Client: The target is a putative phage-related protein from Erwinia billingiae.

Target sequence: MVFNDLERYRTKKIVEQFVELHRPPVSIRSLVDITYAIAGQTVELIEIRPSLGNKYSFAKIVYVRTKDVWMVYRTDSRANWRPYDVARTLEAALRMIGTDARECFFG

Starting minibinder: MESEGERRRRLRRAKRVLKRQLRAGYVPWPQVMEHFNLSVEELAEVLKEALKEHKEDMEREARERGQ

The two are predicted to dock like this:
Amino acid sequence: MVFNDLERYRTKKIVEQFVELHRPPVSIRSLVDITYAIAGQTVELIEIRPSLGNKYSFAKIVYVRTKDVWMVYRTDSRANWRPYDVARTLEAALRMIGTDARECFFG
Amino acid sequence: MESEGERRRRLRRAKRVLKRQLRAGYVPWPQVMEHFNLSVEELAEVLKEALKEHKEDMEREARERGQ
């Protein structure tokens, strides 16, 4: 299943706002930055390191249409996705990632 | 007032933390900036050095694994 065009547009705008809020200062962005990807009904949050030519996905948010919830995942030490929490809205899912109360996403 | 020697040690410690976390797969720049009282300019300096050294370390270790 995938987002329809309206859902994708809304998801993109919400995620872009979150990413912009959490980006490092402009002068740092050539060294480390964050971005996102949307595929199907999944939002992936990604740390990039341009000078190393690599990237790391640190959070994944999956919309489960049958339950109308957003599942939040974190990456463990083996690069496997692990359940983190569930949210009723995309905004709430992003807020819990940004708050990072359990120090799983930003450090 | 912080001496240049104290500044150098503070930046070196910040770099050490960043390099350790790079091996774990992420860069905790906000926490490092706050913990070590780094200006944005100091963070850029330390992070640039950490990334360069990390890349050199990974390349050396790849060669040692028997290319």

Consultant: All structures and binding effects here are computed predictions, not measurements.

Client: The first step is Q31E. Binder Gln31, in helix 2, rests against target Gly107. What happens?

Consultant: Predicted binding is essentially unchanged. Glu31 hydrogen-bonds to the backbone of target Arg102, while binder His54 loses target Leu52, so the changes may cancel. The starting design remains the running best.

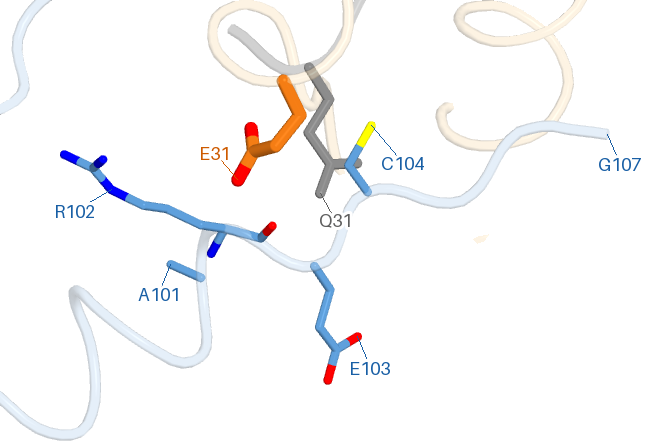
Q31E near target Arg102 and Gly107, with the old side chain gray, the new one orange and target residues blue. Only one of the repeated predictions is pictured each time, with dashes for its possible hydrogen bonds; the text counts only contacts that most of the models share.

Client: What about A44Y? Binder Ala44, in helix 3, only grazes target Ile28 and Leu31.

Consultant: That is a predicted gain, and it becomes the running best. Tyr44 lies against both residues, probably covering hydrophobic surface that a methyl group can hardly reach.

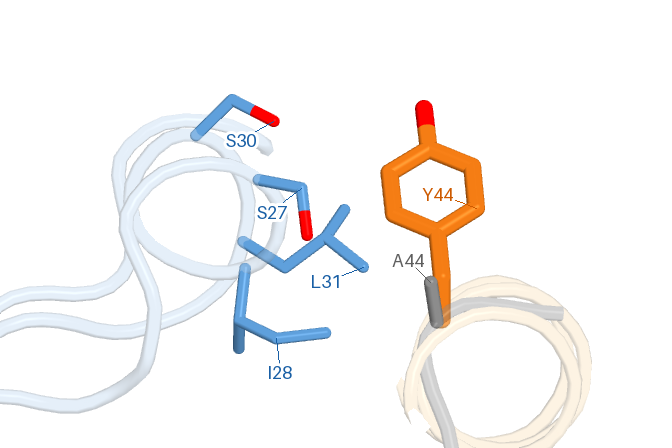
A44Y beside target Ile28 and Leu31.

Client: And G25P? The backbone of binder Gly25, in the loop, hydrogen-bonds to target Arg49.

Consultant: It is computed to be neutral and is not kept. The binder repositions, Pro25 meets target Tyr56 and Phe58, and binder Leu22 now supplies a backbone bond to target Arg49. Binder Tyr26 and Val27 lose contacts, suggesting an even trade.

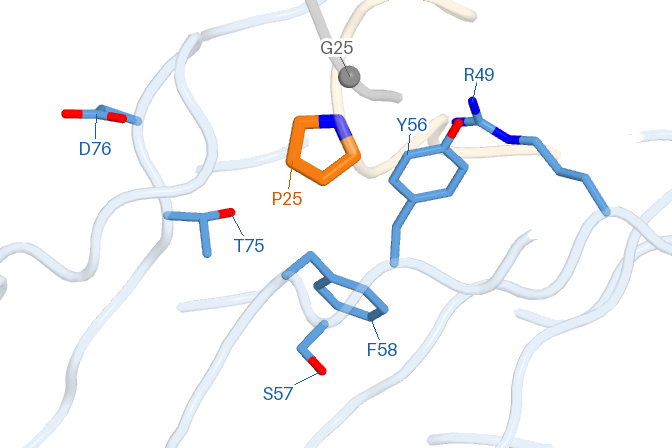
G25P with target Arg49, Tyr56 and Phe58.

Client: Next is L22Y+K48A. Binder Leu22, in helix 1, brushes target Arg49, and binder Lys48, in helix 3, leans on target Leu31.

Consultant: The pair is predicted to diminish binding sharply. No reliable bound arrangement emerges, so contacts cannot explain it, and neither substitution can be blamed alone.

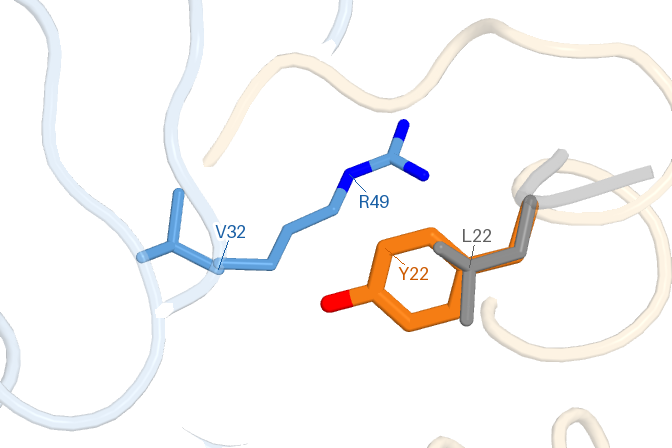
L22Y overlaid on the earlier design's pose, near target Val32 and Arg49.

Client: How about Y26F+P28M+Q31E+Y44K? Binder Tyr26 touches target Tyr56 and Gly107, and binder Pro28 skims target Phe106 and Gly107. Binder Gln31 meets target Gly107, and binder Tyr44 covers target Ile28 and Leu31.

Consultant: This underperforms in silico. The binder moves, bringing Phe26 to target Phe58 and Ala101, and Met28 to target His22, Gly98 and Ala101. Glu31 makes only faint contact, Lys44 retains just target Ile28, and binder Gly25 loses its backbone bond. The new contacts apparently fail to compensate.

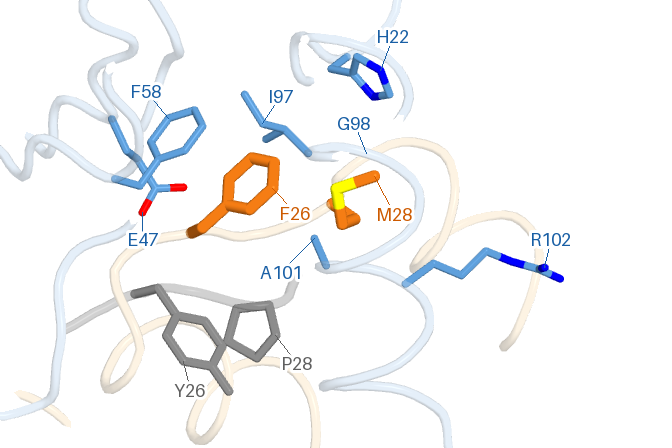
Y26F+P28M among target His22, Phe58, Gly98 and Ala101.

Client: What of A24T+P28Y? Binder Ala24, in helix 1, lightly touches target Tyr56 and Ser77, while binder Pro28 skims target Phe106 and Gly107.

Consultant: Together they are predicted to boost binding, and both enter the running best. Thr24 stays marginal, but Tyr28 settles against target Phe106. Binder Leu22 engages target Arg49, and binder Tyr26 trades target Gly107 for Glu47 and Phe58. Better aromatic packing is a plausible cause, though neither substitution is tested alone.

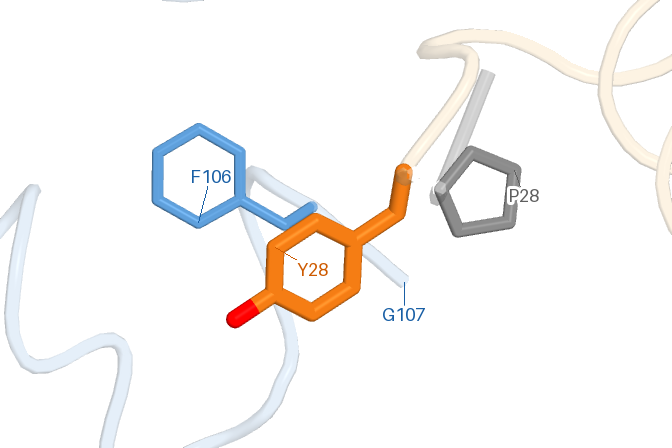
P28Y beside target Phe106 and Gly107.

Client: Then V27A+Y28E? Binder Val27 touches target Glu47 and bonds to it through the backbone, and binder Tyr28 sits against target Phe106.

Consultant: A large predicted loss follows. Ala27 keeps the backbone bond but loses the packing, and Glu28 finds no stable partner. Stripping nonpolar surface from this loop probably hurts, and a carboxylate is a poor match for a phenyl ring.

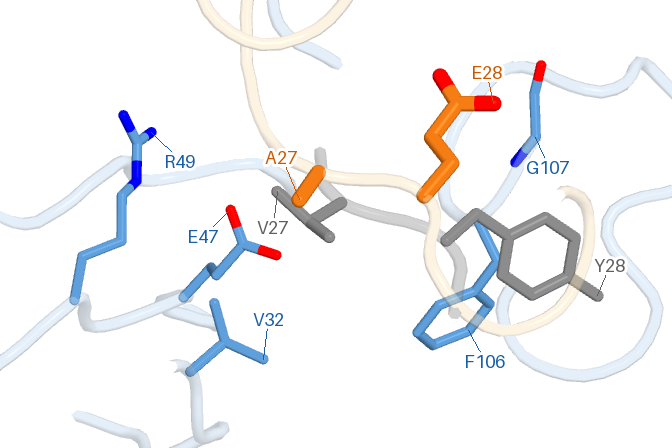
V27A+Y28E near target Glu47 and Phe106.

Client: Consider L22W+Y26R+L43Y+L47M. Binder Leu22 meets target Arg49, and binder Tyr26 meets target Glu47, Tyr56, Phe58 and Phe106. In helix 3, binder Leu43 touches target Ile28, and binder Leu47 touches target Leu31 and Val32.

Consultant: The set is computed to be strongly unfavorable. Its placement on the target is too uncertain to read, so the cause stays unresolved.

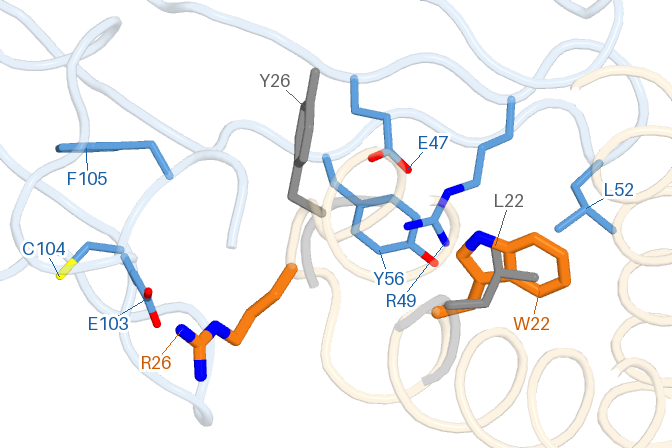
L22W+Y26R near target Glu47, Arg49 and Tyr56.

Client: And L22D+L47F? Again, binder Leu22 lies against target Arg49, and binder Leu47 against target Leu31 and Val32.

Consultant: It underperforms badly in silico, even though Asp22 forms a salt bridge with target Arg49. Phe47 retains only target Val32, binder Gly25 loses its backbone bond, and binder Tyr26 leaves target Glu47 and Tyr56. An exposed ion pair may be too little to offset that disruption.

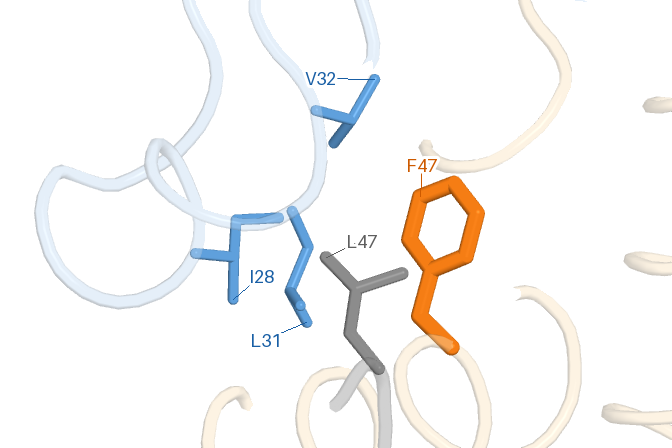
L47F with target Ile28, Leu31 and Val32.

Client: What does L51W do? Binder Leu51, in helix 3, contacts target Leu31 and Leu52.

Consultant: It brings a large predicted loss, with no dependable model of the complex. The bulky indole may be hard to accommodate in this particular design, but there are no contacts to confirm that.

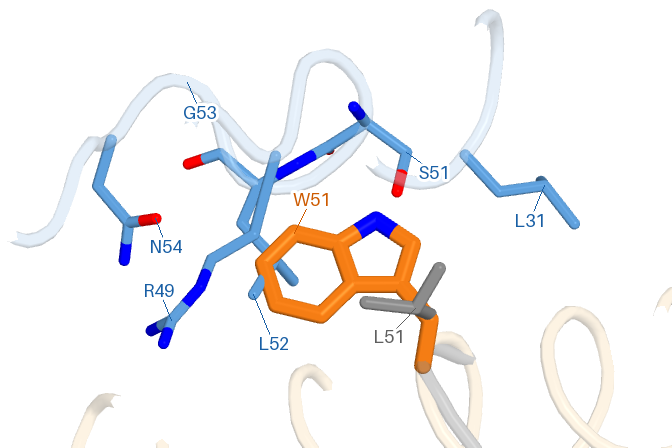
L51W superimposed on the earlier design's pose, near target Leu31 and Leu52.

Client: How does V27I+L47W fare? Binder Val27 touches and backbone-bonds to target Glu47, and binder Leu47 meets target Leu31 and Val32.

Consultant: It is predicted to diminish binding greatly, and no trustworthy pose results. Crowding at binder position 47 would fit the phenylalanine variant too, but neither ring is tested alone.

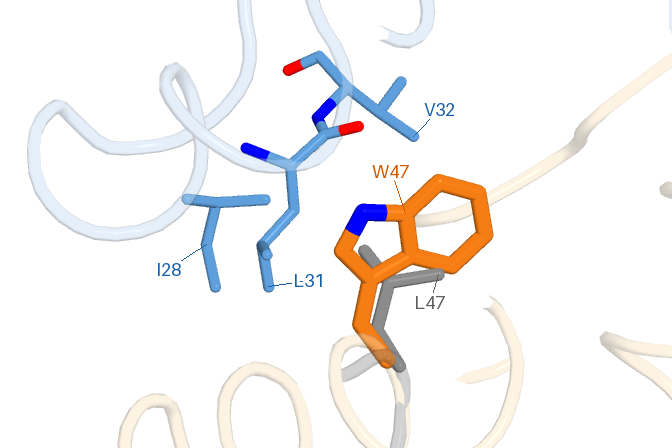
L47W laid over the earlier design's pose, beside target Ile28, Leu31 and Val32.

Client: Now T24A+Y26F+H35R+Y44A. Binder Thr24 grazes target Tyr56, and binder Tyr26 contacts target Glu47, Tyr56, Phe58 and Phe106. Binder His35, in helix 2, has no lasting partner, and binder Tyr44 covers target Ile28 and Leu31.

Consultant: The combination is computed to be unfavorable. Ala24 and Arg35 make no stable contact, Phe26 loses target Phe106, and Ala44 scarcely reaches the target. Undoing the helpful A44Y probably contributes.

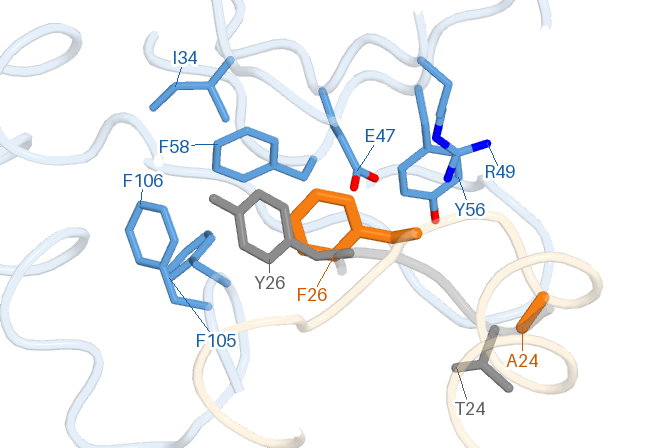
T24A+Y26F near target Glu47, Tyr56, Phe58 and Phe106.

Client: What about Y44K alone, replacing the binder ring that covers target Ile28 and Leu31?

Consultant: That is a predicted loss. Lys44 still reaches target Ile28 but not Leu31, suggesting that its slender chain covers this hydrophobic patch less well.

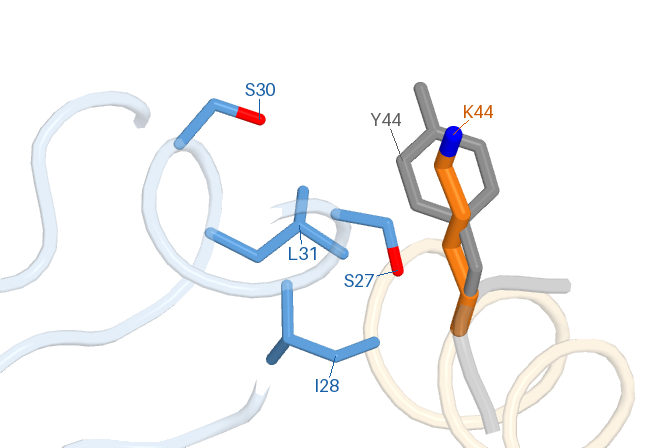
Y44K beside target Ile28 and Leu31.

Client: And Y26H+L47I? Binder Tyr26 contacts target Glu47, Tyr56, Phe58 and Phe106, while binder Leu47 contacts target Leu31 and Val32.

Consultant: Predicted binding holds about level, so the running best stands. His26 loses target Phe106 but hydrogen-bonds to the backbone of target Phe105. Ile47 keeps only target Leu31, while binder Tyr28 adds target Phe105 and Gly107. Both replacements seem tolerated, at least together.

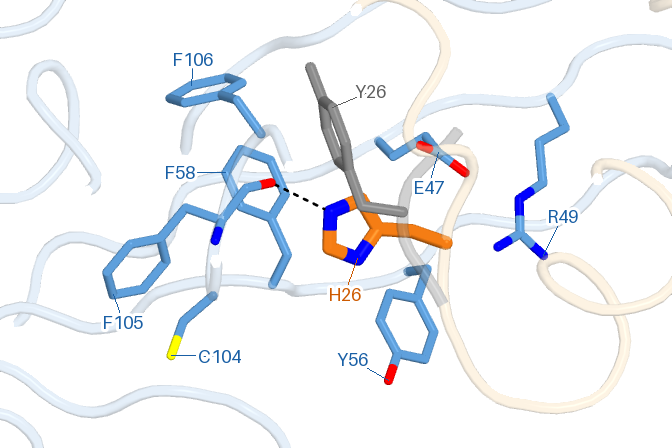
Y26H among target Glu47, Tyr56, Phe58 and Phe105.

Client: What happens with W29I? Binder Trp29, in helix 2, lies across target Pro24 and Pro25.

Consultant: It underperforms in silico. Ile29 reaches only target Pro24, the binder shifts, and binder Tyr26, Lys48 and His54 lose contacts. Flat aromatic faces stack well against prolines, so the indole probably helps seat the binder.

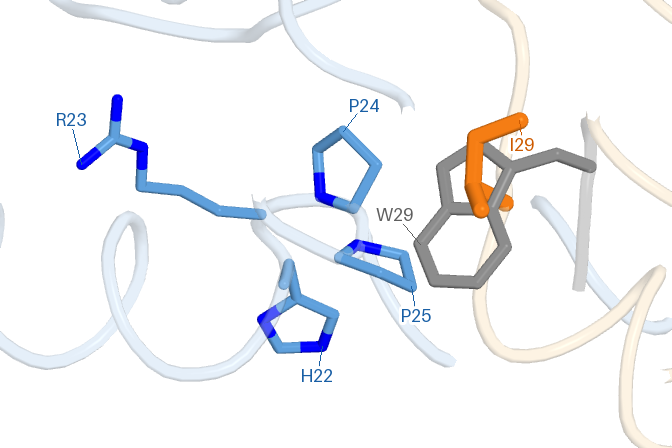
W29I beside target Pro24 and Pro25.

Client: And H54W? Binder His54, in helix 3, touches target Leu52.

Consultant: The predicted loss is large. The binder docks differently, with Trp54 against target Pro25, and binder Tyr26 and Tyr28 both leave target Phe106. The new ring may favor an arrangement that sacrifices loop packing.

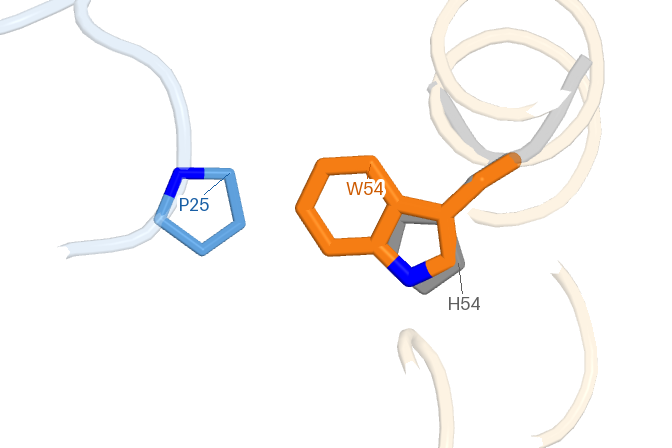
H54W with target Pro25, the old binder overlaid on the new pose.

Client: What about Y26M+P30K+Y44K+L51W? Binder Tyr26 contacts target Glu47, Tyr56, Phe58 and Phe106, and binder Pro30, in helix 2, has no lasting partner. Binder Tyr44 covers target Ile28 and Leu31, and binder Leu51 meets target Leu31 and Leu52.

Consultant: This outperforms the running best in silico and replaces it. Met26 keeps the tyrosine's partners, Lys30 makes no stable contact, and Lys44 touches target Ile28. Trp51 lies against target Leu31, Arg49 and Leu52, and hydrogen-bonds to that Leu31's backbone.

Y44K and L51W are each predicted losses alone, so context matters. Perhaps removing binder Tyr44 or Tyr26 lets the interface adjust around the indole, but no single substitution can take the credit.

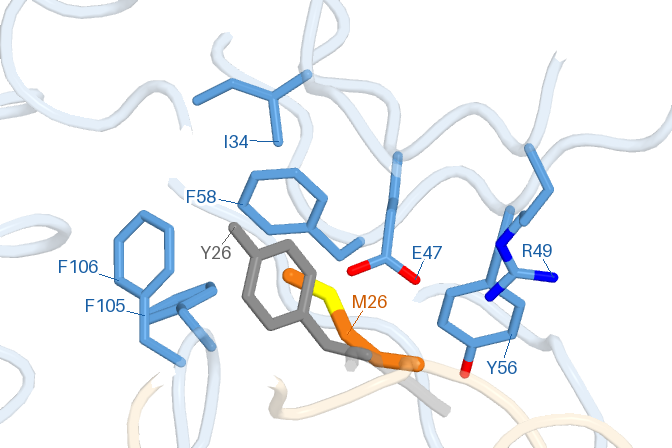
Y26M among target Glu47, Tyr56, Phe58 and Phe106.

Client: Which design is best overall?

Consultant: That one, carrying A24T+Y26M+P28Y+P30K+A44K+L51W relative to the start. It shows a large predicted gain over the starting design, and its interface is modelled with confidence.

Final sequence: MESEGERRRRLRRAKRVLKRQLRTGMVYWKQVMEHFNLSVEELKEVLKEAWKEHKEDMEREARERGQ

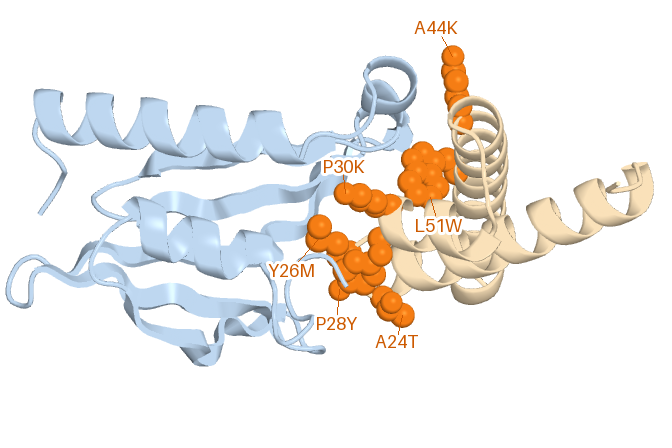
The whole final complex, with the target pale blue, the binder pale orange and side chains that differ from the start as orange spheres.

Client: So what does this target want from a binder?

Consultant: The predictions favor broad nonpolar packing supported by backbone hydrogen bonds. In the binder's loop, Gly25 and Val27 bond to target Arg49 and Glu47. Binder position 26 needs to reach target Tyr56 and Phe58, as tyrosine, histidine and methionine do. The favored designs also place binder Tyr28 against target Phe106, binder Trp29 across target Pro24 and Pro25, and binder Leu22 against target Arg49.

Helix 3 should cover target Ile28, Leu31 and Leu52. That favors leucine at binder position 43, leucine or isoleucine at 47, and retaining binder Lys48 and His54. Binder positions 44 and 51 are best chosen together: tyrosine suits 44 alongside Leu51, while lysine with Trp51 is favored only in the design that also has Met26 and Lys30.

The predictions argue against shrinking binder Trp29 or putting tryptophan at binder position 54. They also caution against aromatics at binder 22 or 47, acids at 22 or 28, and replacing binder Val27, although those changes appear only in combinations. A new salt bridge or hydrogen bond brings no predicted gain here when it comes at the expense of existing packing.